# Exploring a nanobody interface with a YopX domain protein

The starting design is a 112-residue nanobody (VHH) set against a YopX protein domain-containing protein from Bacillales.

Target sequence: MDKKIQVSRPIKFRAWDVFAKEMDYEVTIDPDGKVAAFNPLDGQYVRGFSDDEKVLMQYTGLKDRNGKEIYEGDVIQMDCGCDSEYGCSHGPWHGYVKWDPETASYELRDMDGRWSGEAFEESMTDEYLVVGNIYETPLEDTP

Starting design: EVQLVESGGGLVQAGGSLRLSCVASGITIDNLLMAWYRQPPGNERDWVATIWGDRTFYADSVKGRFTVSRDNAKNTLYLQMNSLEPEDTATYYCWDAPYDIWGQGTLVTVSS

Co-folded model of the target and the binder:
């Protein structure tokens, strides 16, 4: 074999377990695009979990300024760009990552759930800080 | 099945107060990103307030007058509305971001 097939980005997922209230990063996806359930005794496939049971979120392919992988549903903080000589009264901006099927891309939404007007893009990753996700308590307050 | 049901709306005089409730069933709302919206008569739905864990965010028009909060034991989201103005007249909706589910709404009418 002269060369291996190259994947343009890692394709991986996490799932929010609605009952257990836990994020699971070790998921298998069935042919219908659902998180697969396996029999614990023999390891055989049983069925796909419904969206009411496990909510699937894809890795975006981008990392935040600390190298943390950014997933669909993550809450992103961006600091204001104000001149520090004034003393700035602006708080940091928050938004969350959402898949937009109309554009086939991830977008940033304001905490009000509407599109923020900001593109979610690789050129901005030095400004991004993952501070939590829309299912769980925010991460620590010290960005 | 996941449902959000608002209540607590009604008629109130300007300067008065109301507390809206949004009771969730079929999910536990602990820590979820959730919001209140309102739709004034003949207008589009406007954002009011958001809660995420213990953090809160408000539209400029309601800051200092409205407070969003959550009681995890009752699986209920609240909107405390003080110093009500006629411009606050609207149907108020509860929404959650993770499941993208809306309630049916509760009408608030503020008379001058």
């Amino acid at each position: 074999m002269d060369k291996k097939i190259q994947v343009s980005r890692p394709i991986k997922f996490r799932a929010w377990d609605v009952f257990a209230k836990e994020m699971d990063y070790e998921v298998t996806i069935d042919p219908d695009g659902k998180v697969a359930a396996f029999n614990p005794l023999d390891g055989q496939y049983v069925r796909g979990f419904s969206d009411d049971e496990k909510v699937l979120m894809q890795y975006t392919g981008l990392k935040d300024r600390n190298g943390k992988e950014i997933y669909e549903g993550d809450v992103i903080q961006m600091d204001c760009g104000c001149d520090s000589e004034y003393g700035c009264s602006h708080g940091p901006w928050h938004g969350y990552v959402k898949w937009d099927p109309e554009t086939a891309s991830y977008e940033l939404r304001d905490m009000d759930g509407r599109w923020s007007g900001e593109a979610f893009e690789e050129s901005m990753t030095d400004e991004y800080l993952v501070v939590g996700n829309i299912y769980e308590t925010p991460l620590e307050d010290t960005p | 099945e996941v449902q959000l049901v608002e209540s607590g709306g009604g008629l109130v005089q300007a300067g008065g107060s109301l507390r809206l409730s949004c009771v969730a069933s079929g999910i536990t709302i602990d820590n979820l990103l959730m919001a209140w919206y309102r739709q004034p008569p003949g207008n589009e739905r406007d954002w009011v307030a958001t809660i995420w864990g213990d953090r809160t965010f408000y539209a400029d028009s309601v800051k200092g007058r409205f407070t969003v909060s959550r009681d995890n034991a009752k699986n209920t989201l609240y909107l405390q509305m003080n110093s009500l103005e006629p411009e606050d007249t609207a149907t108020y909706y509860c929404w959650d971001a993770p499941y993208d589910i809306w309630g049916q709404g509760t009408l608030v009418t503020v008379s001058s």

All structures and binding outcomes here are computed, and none has been checked by experiment. Residues are numbered sequentially along each chain, not by an antibody scheme.

The binder's CDR1 runs from target Lys21 to the loop spanning Ile134 to Thr137. CDR2 covers target Val75, His94, Met111 and parts of the stretch from Val131 to Pro138. CDR3 reaches target Val18, Gly113, Ile134 and Tyr135, while the framework meets Asp112. Each variant is made from, and compared with, the current lead, initially this design.

## Variant 1

In CDR2, binder Thr50 packs against target Met111 and hydrogen-bonds to its backbone, while Phe57 touches target His94 and Met111. Do arginine in place of Thr50 and valine in place of Phe57 make the association less stable?

Prediction: No, modelled stability is about the same, and the lead stays. Arg50 trades the hydrogen bond for a salt bridge with target Asp112, and Val57 makes no lasting contact. Gains and losses may cancel.

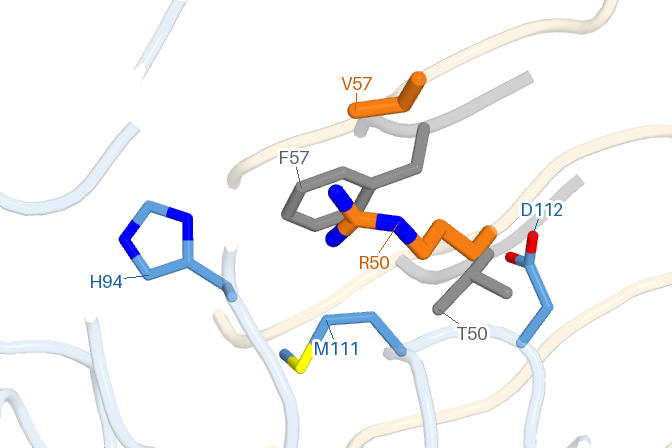
Arginine for Thr50 and valine for Phe57 near target His94, Met111 and Asp112, with old side chains gray, new ones orange and target residues blue. The close-ups each come from a single predicted structure, whose polar contacts are dashed; only those that persist from model to model count as bonds in the text.

## Variant 2

Binder Thr28 in CDR1 rests against target Lys21. Would glutamate in place of Thr28 be worth keeping?

Prediction: Not especially; computed binding barely changes, so threonine stays. Glu28 forms a salt bridge with Lys21, but binder Arg55 loses its own with target Asp141, and a hydrogen bond to target Tyr135 disappears.

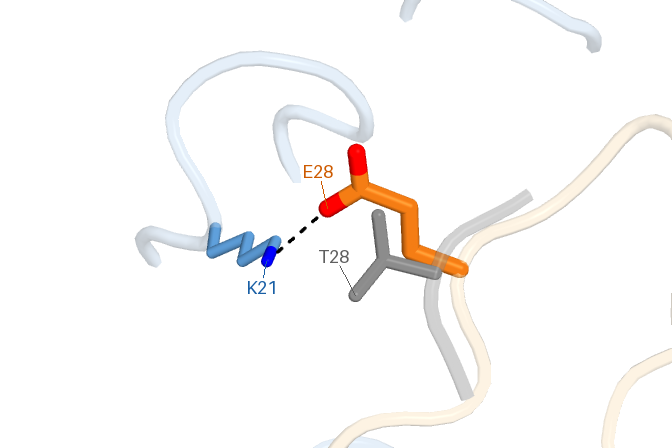
Glutamate for Thr28 beside target Lys21.

## Variant 3

Binder Phe57 lies against target His94 and Met111. Is tyrosine in place of Phe57 bad news for binding?

Prediction: No, it looks neither good nor bad and is not kept. Tyr57 touches only Met111, and its hydroxyl finds no partner on the target.

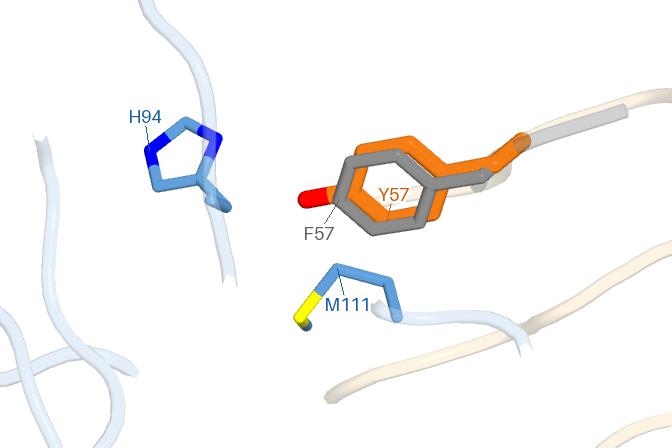
Tyrosine for Phe57 near target His94 and Met111.

## Variant 4

Binder Arg55 in CDR2 hydrogen-bonds to target His94, touches Pro138 and forms a salt bridge with Asp141. Binder Tyr99 in CDR3 contacts target Val18 and Tyr135. Do valine in place of Arg55 and phenylalanine in place of Tyr99 destabilize the complex?

Prediction: No, the modelled association becomes more stable, and this variant becomes the current lead. The binder's new Val55 only grazes target Pro138, while Phe99 keeps the old contacts and adds the target's own Val55. A less polar ring may suit those valines, but neither substitution is tested alone.

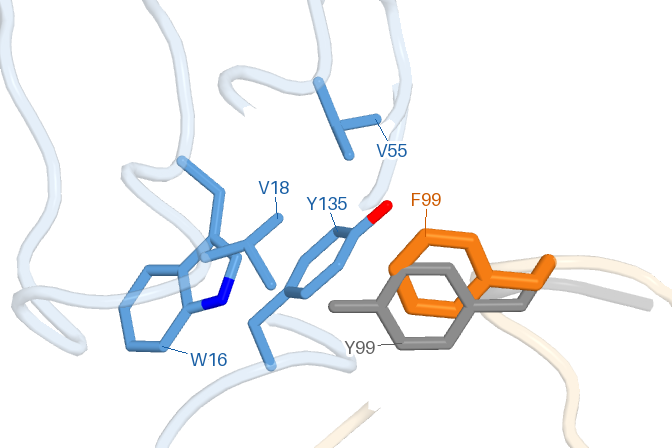
Phenylalanine for Tyr99 among target Trp16, Val18, Val55 and Tyr135.

## Variant 5

In the current lead, binder Phe57 touches only target Met111. Would isoleucine in place of Phe57 be worth adopting?

Prediction: Not especially; expected binding hardly moves, and the lead stays. Ile57 also contacts Met111, suggesting that an aromatic ring is optional here.

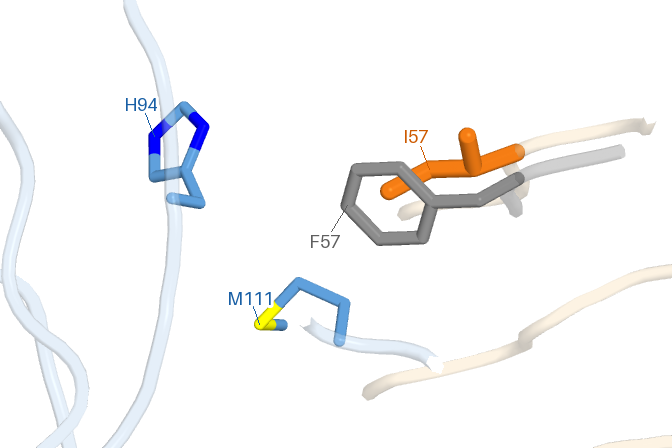
Isoleucine for Phe57 near target His94 and Met111.

## Variant 6

Binder Trp52 in CDR2 nestles among target Val75, Met111, Val131, Gly132, Asn133 and Pro138, hydrogen-bonding to the backbone of Asn133 and Glu136. Is tyrosine in place of Trp52 bad news?

Prediction: Yes, very bad news for computed binding, and it is dropped. No reliable bound arrangement emerges. Tyrosine probably cannot reproduce the broad surface and hydrogen-bond geometry of tryptophan's double ring.

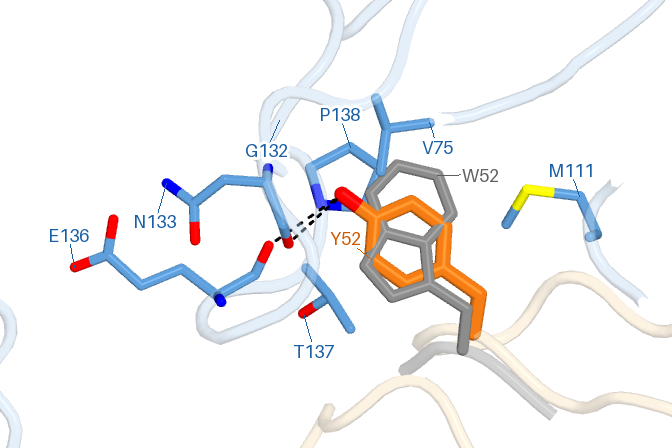
Tyrosine for Trp52 with target Val75, Met111, Gly132, Asn133, Glu136, Thr137 and Pro138.

## Variant 7

Binder Asp30 in CDR1 forms a salt bridge with target Lys21. Does asparagine in place of Asp30 loosen the association?

Prediction: No, modelled stability is much the same, and aspartate stays. Neutral Asn30 loses the bridge and just brushes target Tyr135, so this charge pair seems to contribute little.

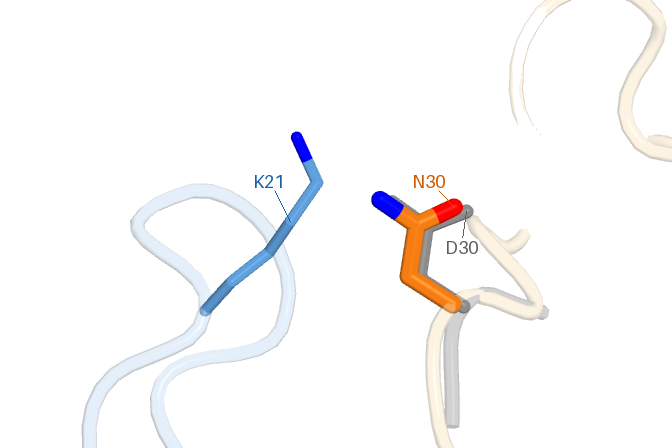
Asparagine for Asp30 near target Lys21.

## Variant 8

Binder Asp30 pairs with target Lys21, and Pro98 in CDR3 sits against target Ile134 and Tyr135. Would proline in place of Asp30 and glutamate in place of Pro98 be worth keeping?

Prediction: No, computed binding declines sharply, so both are discarded. The binder has no dependable placement. Proline could distort CDR1, or glutamate could bring a charge against nonpolar surface; either or both may be responsible.

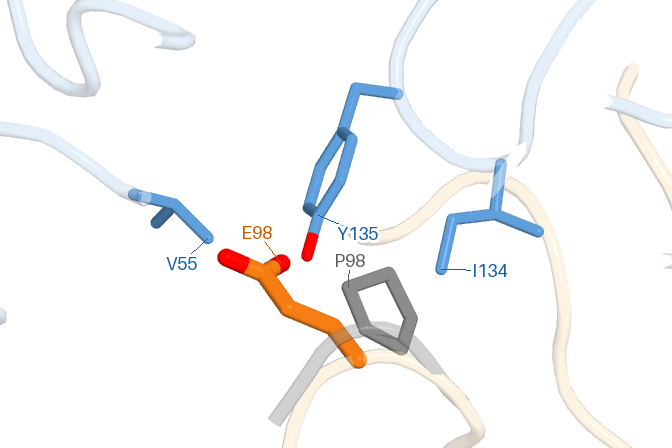
Glutamate for Pro98 with target Val55, Ile134 and Tyr135.

## Variant 9

Binder Pro98 contacts target Ile134 and Tyr135. Is asparagine in place of Pro98 bad news?

Prediction: No, it is roughly neutral for modelled binding, and the lead stays. Asn98 retains both contacts and hydrogen-bonds to target Tyr135 and, through backbone, to target Lys98. Binder Thr28 and Asn31 lose packing, perhaps offsetting those gains.

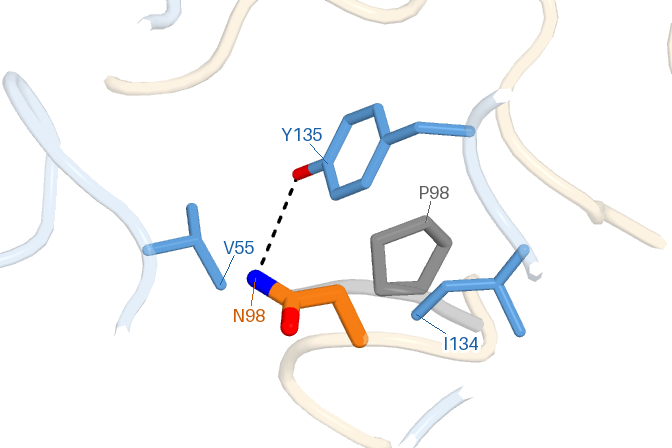
Asparagine for Pro98 near target Val55, Ile134 and Tyr135.

## Variant 10

Binder Leu32 in CDR1 touches target Tyr135. Does phenylalanine in place of Leu32 make the association less stable?

Prediction: No, the computed association becomes far more stable, making this the current lead. Phe32 reaches target Trp16 as well as Tyr135, although binder Phe99 lets go of Tyr135. The larger ring likely fills space between the two aromatic side chains.

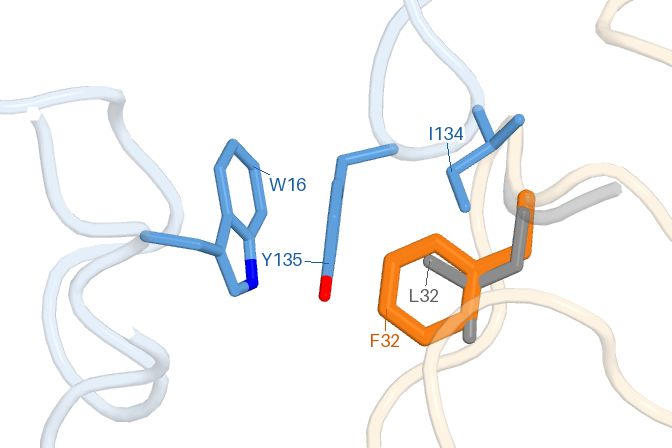
Phenylalanine for Leu32 among target Trp16, Ile134 and Tyr135.

## Variant 11

Binder Trp95 in CDR3 rests on target Gly113. Would phenylalanine in place of Trp95 be worth keeping?

Prediction: Yes, modelled binding improves, and it joins the current lead. Phe95 itself scarcely meets target Tyr96, and binder Tyr37 loses its hydrogen bond to target Asp112. However, binder Trp47, Val55 and Phe57 gain packing on target Gly113, Pro138 and Asp112, respectively. The smaller ring may let these neighbours settle closer.

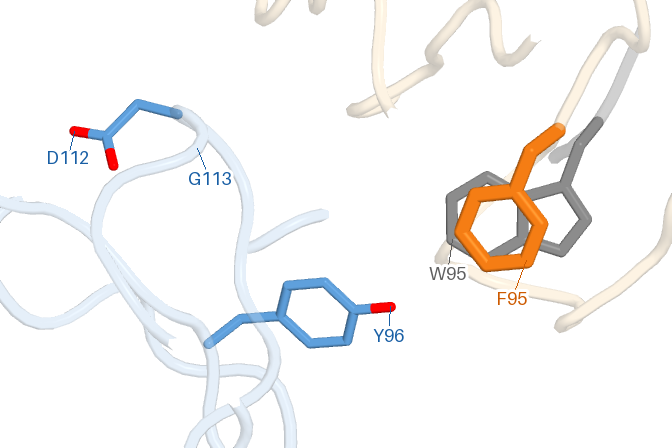
Phenylalanine for Trp95 near target Tyr96, Asp112 and Gly113.

## Variant 12

Binder Thr28 touches target Lys21, while Trp52 occupies the pocket around target Val75 and Asn133. Are tryptophan in place of Thr28 and methionine in place of Trp52 bad news?

Prediction: Yes, expected binding suffers greatly, and neither is kept. Trp28 only skims Lys21. Met52 contacts just target Val75 and Met111, without the backbone hydrogen bonds. That loss is the likelier cause, though it is not isolated.

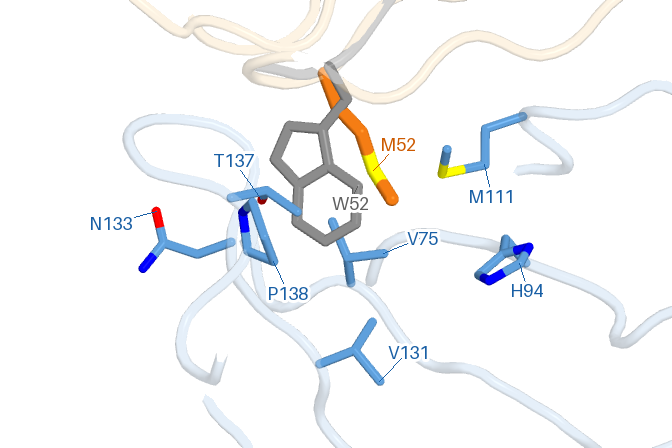
Methionine for Trp52 among target Val75, His94, Met111, Val131, Asn133, Thr137 and Pro138.

## Variant 13

Binder Phe32 spans target Trp16 and Tyr135. Does valine in place of Phe32 destabilize the complex?

Prediction: Yes, the modelled association becomes less stable, so phenylalanine stays. Val32 keeps Tyr135 but, like leucine, misses Trp16, which suggests that reach matters here.

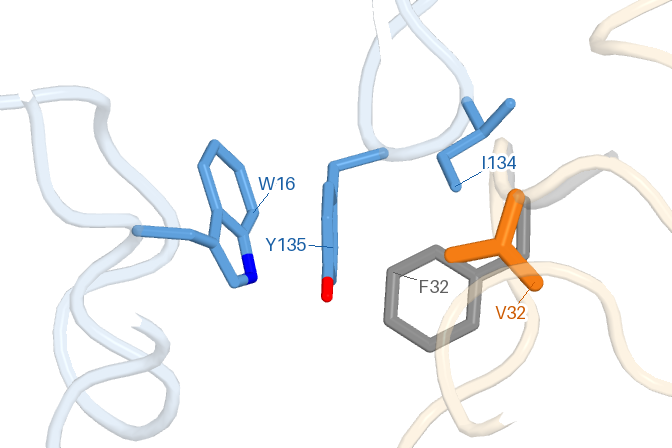
Valine for Phe32 near target Trp16, Ile134 and Tyr135.

## Variant 14

Binder Gly53 in CDR2 lightly brushes target Thr137 and Pro138. Would alanine in place of Gly53 be worth adopting?

Prediction: Not especially; computed binding barely shifts, and glycine stays. Ala53 packs against Thr137, but binder Val55 slips off Pro138, possibly an even trade.

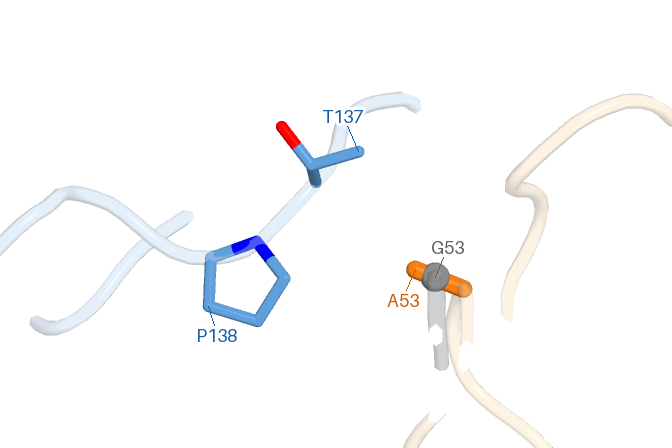
Alanine for Gly53 beside target Thr137 and Pro138.

## Variant 15

Binder Thr28 meets target Lys21, and Trp52 bonds to the backbone of target Asn133 and Glu136. Are tyrosine in place of Thr28 and methionine in place of Trp52 bad news?

Prediction: Yes, modelled binding falls steeply, and the lead stays. Tyr28 keeps the Lys21 contact, but Met52 touches only target Val75 and Pro138. A second large drop with methionine points toward position 52, without proving it.

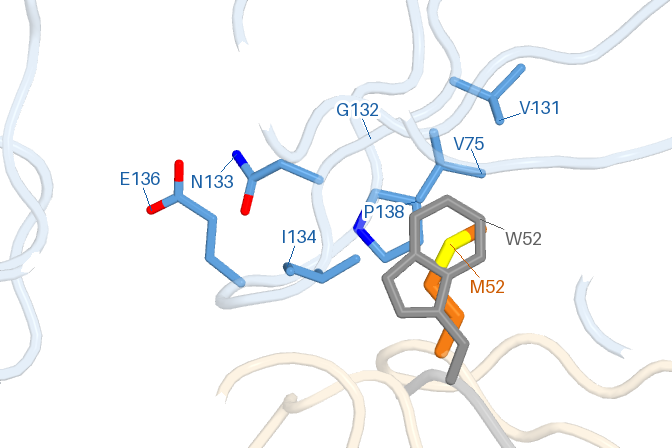
Methionine for Trp52 among target Val75, Val131, Gly132, Asn133, Ile134, Glu136 and Pro138.

## Variant 16

Binder Asn31 in CDR1 touches target Glu136 and Thr137. Pro98 contacts target Ile134 and Tyr135, with a backbone hydrogen bond to the latter. Do serine in place of Asn31 and valine in place of Pro98 weaken the association?

Prediction: Yes, computed stability declines, and both are dropped. Ser31 touches Glu136 and hydrogen-bonds to Thr137. Val98 keeps its packing but loses the hydrogen bond, and binder Ala97 leaves Ile134. CDR3 may sit less snugly, though serine could share the blame.

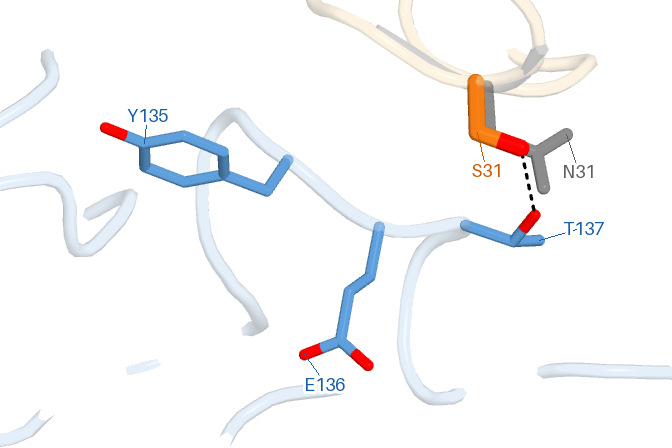
Serine for Asn31 near target Tyr135, Glu136 and Thr137.

## Variant 17

Binder Trp52 still sits between target Val75, Met111 and the stretch from Val131 to Pro138. In the current lead, would tyrosine in place of Trp52 be worth keeping?

Prediction: No, expected binding declines sharply, and tryptophan stays. Tyr52 hydrogen-bonds to the backbone of target Asn133 but loses the Glu136 bond and the contacts with Val131 and Gly132. One ring appears too small for this pocket.

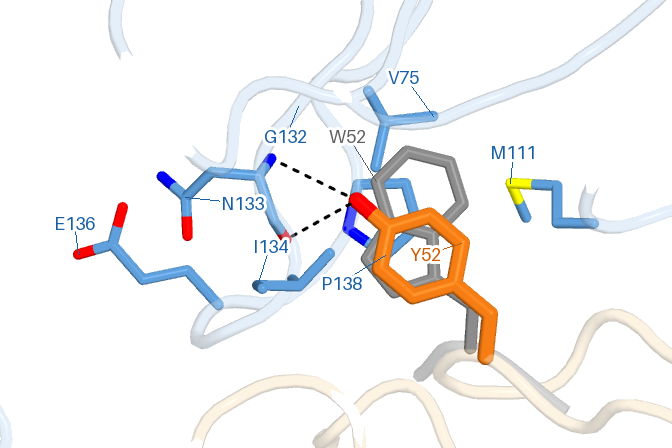
Tyrosine for Trp52 among target Val75, Met111, Gly132, Asn133, Ile134, Glu136 and Pro138.

## What the predictions favor

The best design is variant 11, carrying Phe32, Val55, Phe95 and Phe99. Its interface is modelled with confidence, and it is predicted to bind far better than the start.

Final design: EVQLVESGGGLVQAGGSLRLSCVASGITIDNFLMAWYRQPPGNERDWVATIWGDVTFYADSVKGRFTVSRDNAKNTLYLQMNSLEPEDTATYYCFDAPFDIWGQGTLVTVSS

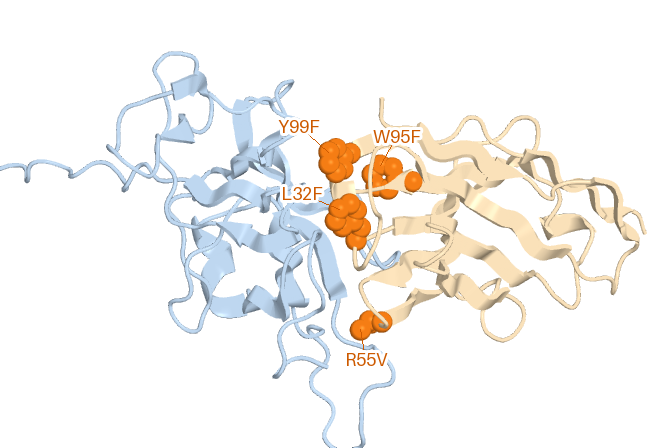
The whole final complex, with the target pale blue, the binder pale orange and side chains that differ from the start as orange spheres.

The predictions favor tryptophan at binder position 52, filling the pocket by target Val75 and Met111 and bonding to the backbone of Asn133 and Glu136. They favor phenylalanine at 32, spanning target Trp16 and Tyr135, and phenylalanine over tryptophan at 95. Valine at 55 and phenylalanine at 99 are supported only as a pair.

Binder Leu33 makes a backbone hydrogen bond with target Ile134, and Asp100 forms salt bridges with target Lys98 and Arg109, but neither is varied. Binder positions 28, 30, 53 and 57 tolerate the single substitutions tried, and 98 accepts proline or asparagine.

The computed results argue against shrinking binder residues 52 or 32, and against pairing Pro30 with Glu98 or Ser31 with Val98. Added salt bridges bring no clear predicted gain, so this target appears chiefly to reward well-fitted aromatic side chains.